# Nanobody variants against a Nitrobacteraceae carrier domain-containing protein

The target is a carrier domain-containing protein from Nitrobacteraceae, possibly a single domain of it: MQGTDATVQNKILALVESILAQNAMPGGVKPDTRLADAGLTSMEMVNLMLGVEALFDMTLPQSDITPENFMSVETIERLVLSRLQKQAA

The starting binder is a nanobody (VHH): EVQLVESGGGLVQPGGSLRLSCAASGRTLSDYDTAWYRQAPGKGRELVAGIDTGGSTKYADSVKGRFTISRDNAKNTLYLQMNSLRPEDTAVYYCAASRLLADDSGRGGLAVYVYWGQGTLVTVSS

Modelled complex:
Amino acid sequence: MQGTDATVQNKILALVESILAQNAMPGGVKPDTRLADAGLTSMEMVNLMLGVEALFDMTLPQSDITPENFMSVETIERLVLSRLQKQAA
Amino acid sequence: EVQLVESGGGLVQPGGSLRLSCAASGRTLSDYDTAWYRQAPGKGRELVAGIDTGGSTKYADSVKGRFTISRDNAKNTLYLQMNSLRPEDTAVYYCAASRLLADDSGRGGLAVYVYWGQGTLVTVSS
Repeated sequence: MQGTDATVQNKILALVESILAQNAMPGGVKPDTRLADAGLTSMEMVNLMLGVEALFDMTLPQSDITPENFMSVETIERLVLSRLQKQAA
Repeated sequence: EVQLVESGGGLVQPGGSLRLSCAASGRTLSDYDTAWYRQAPGKGRELVAGIDTGGSTKYADSVKGRFTISRDNAKNTLYLQMNSLRPEDTAVYYCAASRLLADDSGRGGLAVYVYWGQGTLVTVSS
């Protein structure tokens, strides 16, 4: 178990897959898939933002809602882990 | 710049109907992806129904066949017709207008802007 916790990434992947399915879009997103290339609209990006906040019981400040942080499941995971680490500190 | 004001919420019995309205000012709604979200007590805000700039609609599975989203561009107003209401539809309903803005900072990403209304409470109870 050392050095990995796939629970955060898997929750984010499931959220993204759920959003794609609701829009009748192809699934199979990988952690490094660029979400803008997966066909997500502005509504789906809002939905993703809200879903992350709900999944991890957090509030993301406006400064965190950036293209870099929401580019892929991997970058969202890094954002979430960074915020969880801040809360623990 | 976009101001959104919801109306039409209230108390209704199970099986009843309500029509929500979202009047927009400041900007034309047809330039935005528009949607209704809801937030039940103790839960996060979730998508209910959306209509994109091209007029394509989408619905959460829990409301398909019962709710209808529409947009009247001449009145600059978004609507949600809610039929066959259930107690689990109880929530504050929010109107939202959003768009992706391309950022040319060299990062290869897009910014998301969203404008929210104040919300209108819908209570479904016998």

The site centers on a helical stretch of the target, where polar Ser42 and acidic Glu44 sit among hydrophobic Met43, Met45, Val46 and Leu50. The nanobody meets it with framework residues and all three binding loops, CDR1 to CDR3. Residues are numbered sequentially along each chain, not by an antibody scheme. All complexes are computed models, and all binding outcomes are predicted rather than measured.

## 1. Glutamine in place of Leu100

Glutamine in place of Leu100, in CDR3, leaves predicted affinity about the same. Leucine rests against target Ser42, whereas the more polar glutamine only grazes it. Binder Leu110 gains contact with target Leu40 and Thr41, which may compensate. The starting design remains the running best.

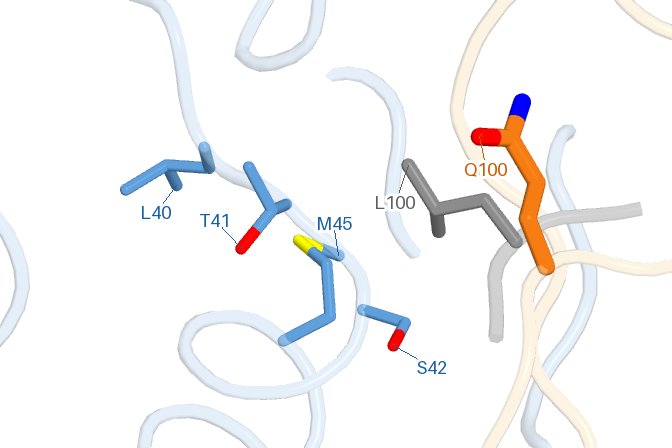
Glutamine (orange, new) in place of Leu100 (gray, old), with target Leu40, Thr41, Ser42 and Met45 in blue. Dashes in these pictures mark polar contacts in a single prediction; a bond that most other predictions lack is treated as absent in the text.

## 2. Glutamate in place of Lys58

With glutamate in place of Lys58, in CDR2, the modelled interaction is essentially as strong as before. Lysine lies against target Met43 and forms a salt bridge with Glu44. Glutamate reverses the charge, loses both contacts and only brushes target Asn23, suggesting that the bridge contributes little. Lysine stays.

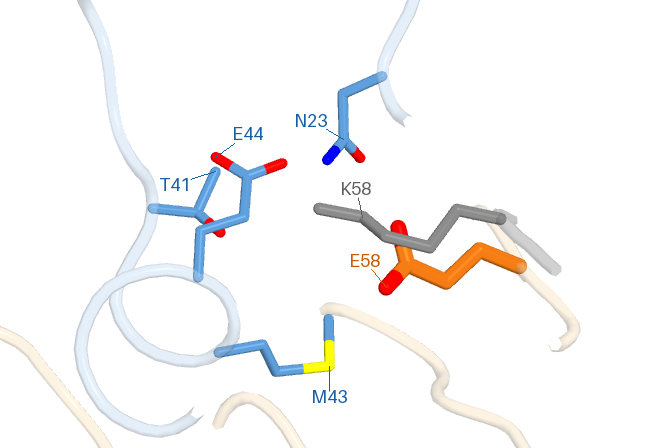
Glutamate in place of Lys58, with target Asn23, Met43 and Glu44.

## 3. Isoleucine in place of Lys58

Isoleucine in place of Lys58 makes no appreciable difference to predicted affinity. This uncharged side chain cannot pair with target Glu44 and scarcely reaches Asn23 and Met43. Elsewhere, binder Asp103 gains target Pro67 while binder Trp116 loses target Leu50. The salt bridge again appears dispensable, and the running best stands.

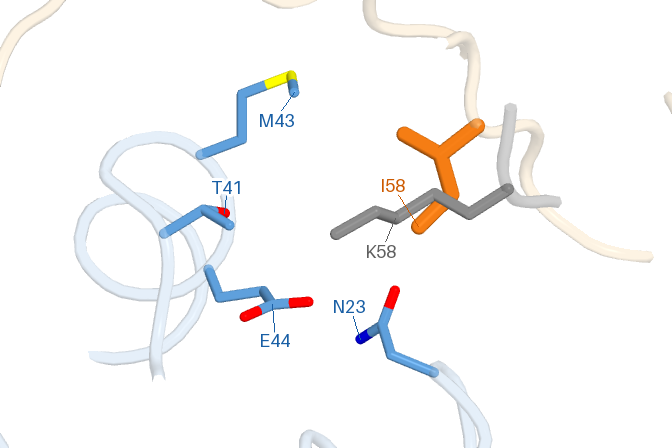
Isoleucine in place of Lys58, with target Asn23, Met43 and Glu44.

## 4. Tryptophan in place of Ser98

With tryptophan in place of Ser98, in CDR3, the modelled interaction gets stronger, and this variant becomes the running best. Serine offers only a hydrogen bond to target Ser42. Tryptophan also makes one, and spreads its large ring system over Ser42, Met43 and Val46. Covering this largely hydrophobic patch plausibly explains the gain.

The surroundings adjust too. Binder Leu47, Asp103 and Leu110 pick up target Met43, Pro67 and Leu40, respectively, while binder Val112 loses target Met45.

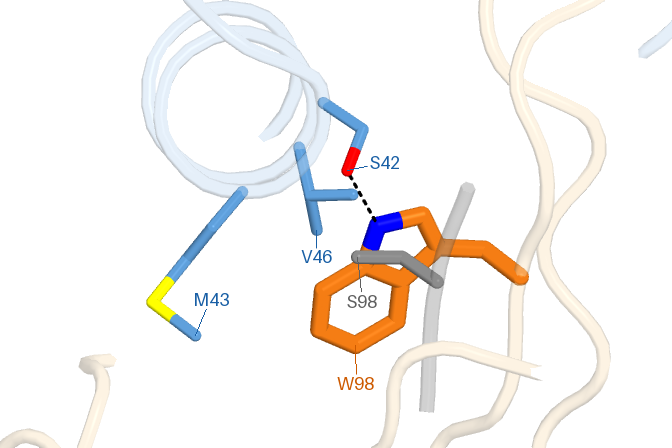
Tryptophan in place of Ser98, with target Ser42, Met43 and Val46.

## 5. Serine in place of Asp33

Serine in place of Asp33, in CDR1, keeps predicted affinity roughly level with the running best. Aspartate hydrogen-bonds to target Ser42, which the shorter serine hardly reaches. The bond may be expendable because binder Trp98 also engages that residue. The mutation is not carried forward.

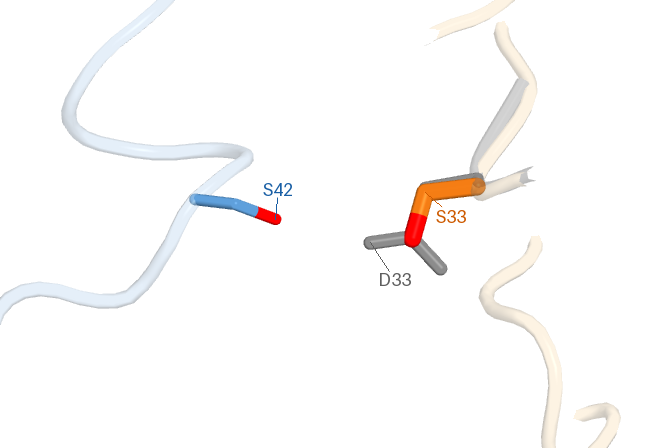
Serine in place of Asp33, with target Ser42.

## 6. Serine in place of Trp98, proline in place of Gly108

This step combines serine in place of Trp98 with proline in place of Gly108, both in CDR3, and predicted affinity is lower. Serine hydrogen-bonds to target Ser42, including through the backbone, but gives up tryptophan's packing against Ser42, Met43 and Val46. Proline loses glycine's faint contact with target Arg34 and Ala36.

Step 4 points to the uncovered patch as a likely cause, although proline may also constrain the loop unfavorably. Neither mutation is kept.

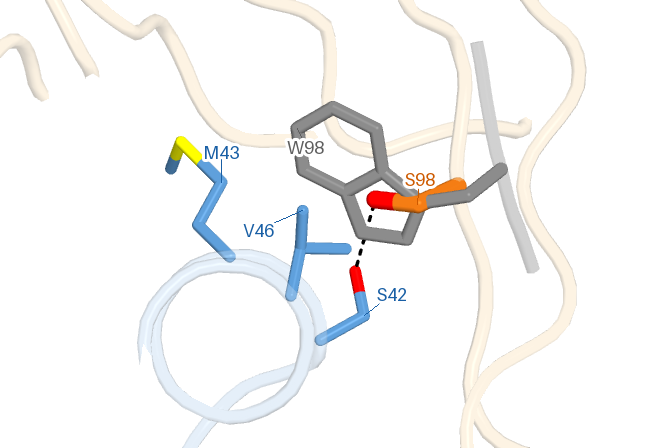
Serine in place of Trp98, with target Ser42, Met43 and Val46.

## 7. Glycine in place of Leu101, asparagine in place of Ser105

When CDR3 carries glycine in place of Leu101 and asparagine in place of Ser105, the modelled interaction gets weaker. Leucine's light contacts with target Gln62, Ile65 and Pro67 vanish, and position 105 has no lasting contact in either form. Binder Asp103 also loses target Pro67, and binder Leu110 loses target Ala36 and Leu40. Glycine may loosen the loop, but the two effects cannot be separated. Both mutations are dropped.

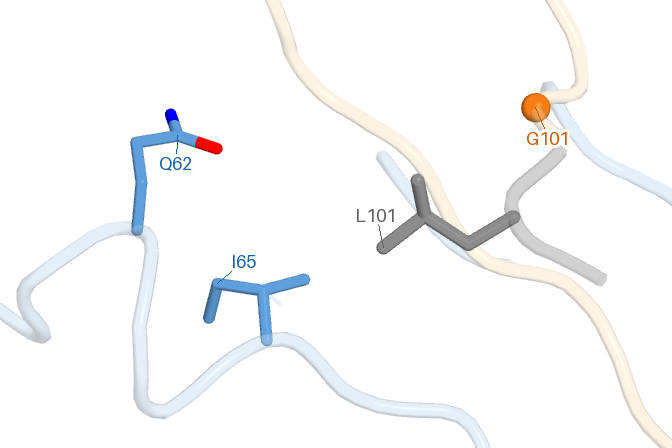
Glycine in place of Leu101, with target Gln62 and Ile65.

## 8. Phenylalanine in place of Gly50, tyrosine in place of Asp104

Phenylalanine in place of Gly50 (CDR2) and tyrosine in place of Asp104 (CDR3) together leave predicted affinity much as it was. The phenyl ring settles against target Met43, which glycine only skims, and binder Val112 regains target Met45. Neither residue at 104 engages the target consistently. The added packing brings no evident benefit, and the running best is retained.

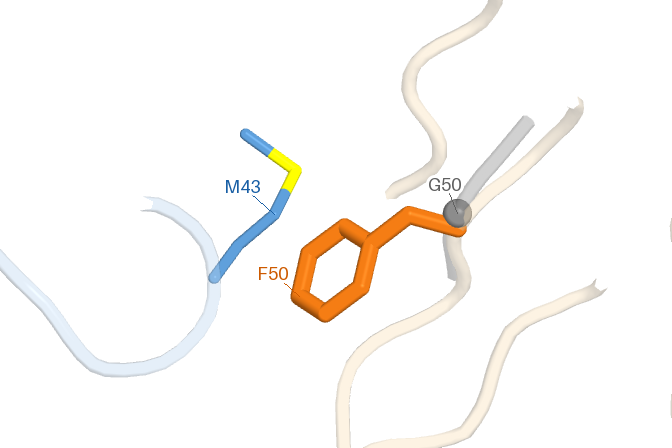
Phenylalanine in place of Gly50, with target Met43.

## 9. Serine in place of Leu110

With serine in place of Leu110, in CDR3, the modelled interaction holds about steady. Leucine sits against target Ala36, Leu40 and Met45, while the small, polar serine makes only glancing contact with Ala36, Met45, Pro67 and Phe70. Binder Val112 takes up target Met45, perhaps offsetting the loss. Leucine stays.

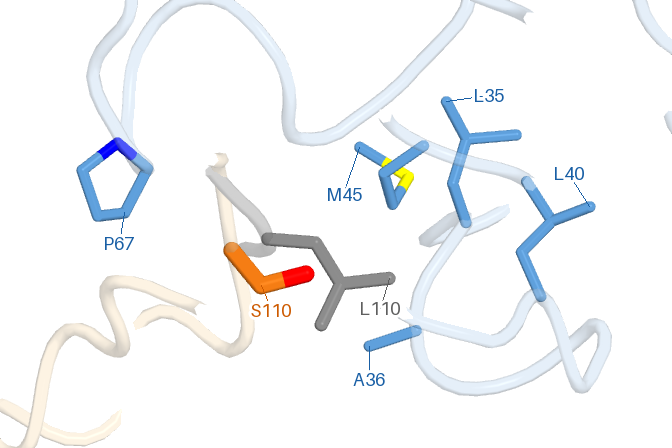
Serine in place of Leu110, with target Ala36, Leu40, Met45 and Pro67.

## 10. Leucine in place of Gly109, serine in place of Val112

Leucine in place of Gly109 and serine in place of Val112, both in CDR3, give lower predicted affinity. Valine presses against target Ser42 and Val46 and makes a backbone hydrogen bond to Gln62. Serine keeps none of these and merely brushes Ile65. Position 109 shifts its faint contacts from target Pro67 and Met71 toward Ala36, Leu40 and nearby residues, while binder Leu110 trades those two for Pro67.

Lost hydrophobic packing and a rearranged loop could each contribute. The pair is set aside.

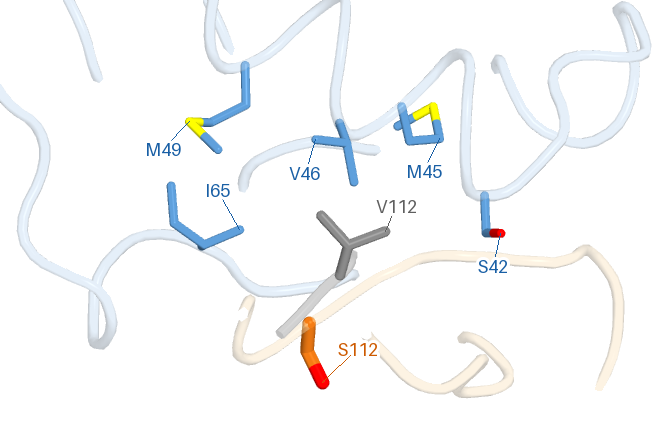
Serine in place of Val112, with target Ser42, Val46 and Ile65.

## 11. Asparagine in place of Tyr113

Asparagine in place of Tyr113, in CDR3, has little effect on predicted affinity. Tyrosine leans on target Gln62, and the smaller asparagine keeps only marginal contact. An aromatic ring therefore seems unnecessary here, though the running best keeps its tyrosine.

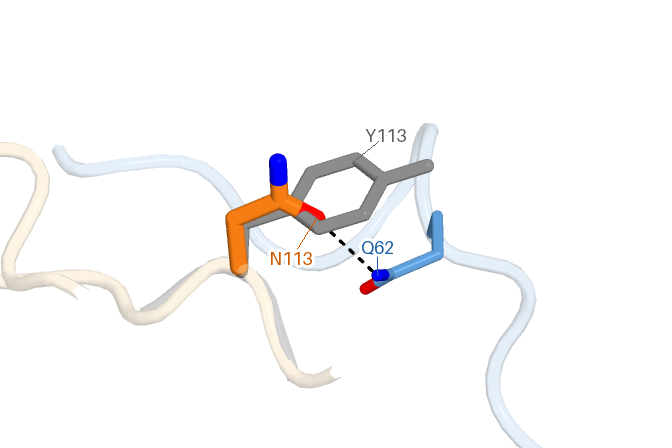
Asparagine in place of Tyr113, with target Gln62.

## 12. Isoleucine in place of Leu110

Isoleucine in place of Leu110 yields a modelled interaction of similar strength. Similarly hydrophobic but differently branched, it preserves contact with target Ala36 and Met45 and loses Leu40. As in step 9, the position appears tolerant. The mutation is not adopted.

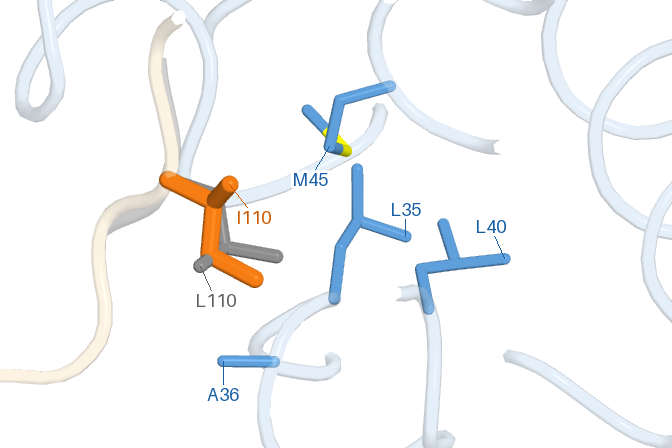
Isoleucine in place of Leu110, with target Ala36, Leu40 and Met45.

## 13. Proline in place of Tyr113

With proline in place of Tyr113, predicted affinity is lower, so tyrosine remains. Proline only grazes target Gln62, but asparagine does the same without penalty. The likelier cause is proline's restricted backbone, which fits the wider shifts. Binder Tyr37, Asp103 and Leu110 lose target Val46, Pro67 and Ala36, respectively. New contacts, including a backbone hydrogen bond between binder Val114 and target Gln62, apparently do not compensate.

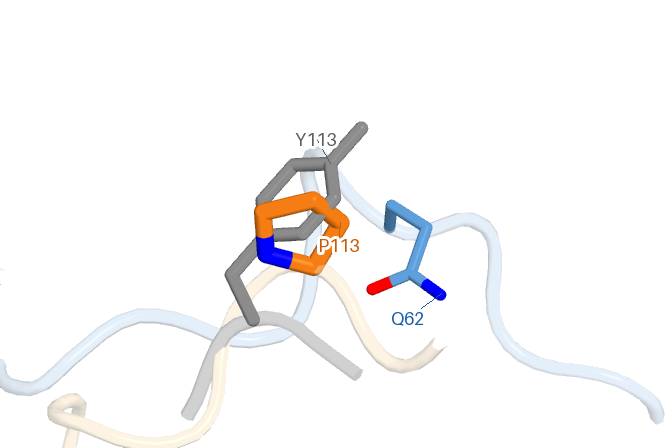
Proline in place of Tyr113, with target Gln62.

## 14. Methionine in place of Gly50

Methionine in place of Gly50 makes the modelled interaction weaker and is not kept. Like phenylalanine in step 8, it makes fuller contact with target Met43 than glycine does, and nothing is lost elsewhere. The contacts do not explain the decline.

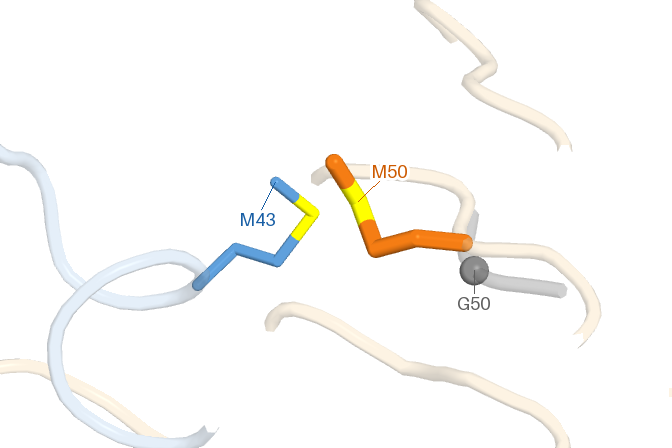
Methionine in place of Gly50, with target Met43.

## 15. Proline in place of Val112

With proline in place of Val112, predicted affinity is higher, giving a new running best. Valine contacts target Ser42 and Val46, whereas proline nestles against Met45, Val46 and Ile65 and preserves the backbone hydrogen bond to Gln62. Its nonpolar ring probably suits this hydrophobic cluster and may also steady CDR3. The gain comes even though binder Leu110 loses target Leu40 and Met45.

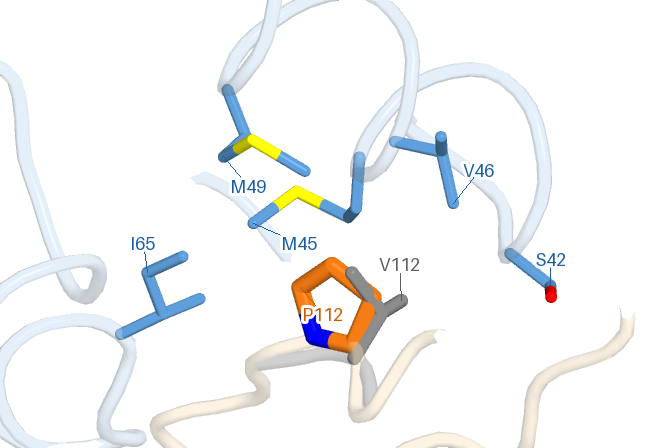
Proline in place of Val112, with target Ser42, Met45, Val46 and Ile65.

## 16. Isoleucine in place of Trp98, arginine in place of Tyr113

When isoleucine in place of Trp98 accompanies arginine in place of Tyr113, the modelled interaction gets stronger, and both are kept. Isoleucine lacks tryptophan's hydrogen bond to target Ser42 but still covers Ser42, Met43 and Val46. Arginine maintains tyrosine's packing against target Gln62 and adds a hydrogen bond, as suits a long side chain with a polar tip.

Binder Pro112 loses its backbone bond to target Gln62 but reaches Met49, while binder Asp33 and Trp116 gain packing against target Ser42 and Val46, respectively. Neither mutation is tested alone, so the credit belongs to the pair.

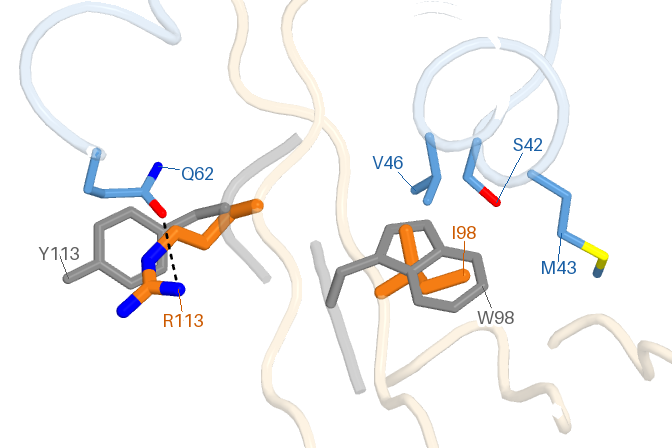
Isoleucine in place of Trp98 and arginine in place of Tyr113, with target Ser42, Met43, Val46 and Gln62.

## The overall best design

The best design carries Ile98, Pro112 and Arg113, and its predicted affinity is far higher than that of the start: EVQLVESGGGLVQPGGSLRLSCAASGRTLSDYDTAWYRQAPGKGRELVAGIDTGGSTKYADSVKGRFTISRDNAKNTLYLQMNSLRPEDTAVYYCAAIRLLADDSGRGGLAPRVYWGQGTLVTVSS

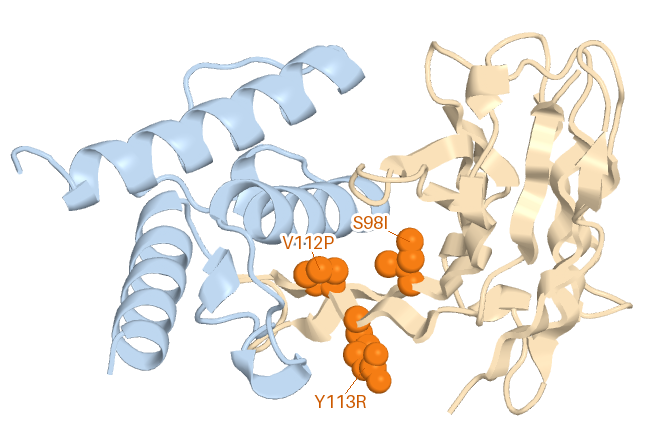
The final complex, with the target pale blue, the binder pale orange and side chains that differ from the start as orange spheres.

## What the predictions favor

The predictions favor a CDR3 that covers the target's hydrophobic helical surface. Binder position 98 does best with a substantial hydrophobic side chain over target Ser42, Met43 and Val46. Position 112 favors compact, nonpolar proline against target Met45, Val46, Met49 and Ile65. At 113, arginine bonding to target Gln62 is favored, at least alongside Ile98. Framework Tyr37, Arg45 and Trp116 complete the interface around target Val46 and Leu50, though they are never varied.

Binder positions 33, 58, 100 and 110 tolerate the substitutions tried, so a visible contact need not be an important one. The models disfavor serine at 98, proline at 113 and methionine at 50. Glycine at 101 with asparagine at 105, and leucine at 109 with serine at 112, are also combinations to avoid.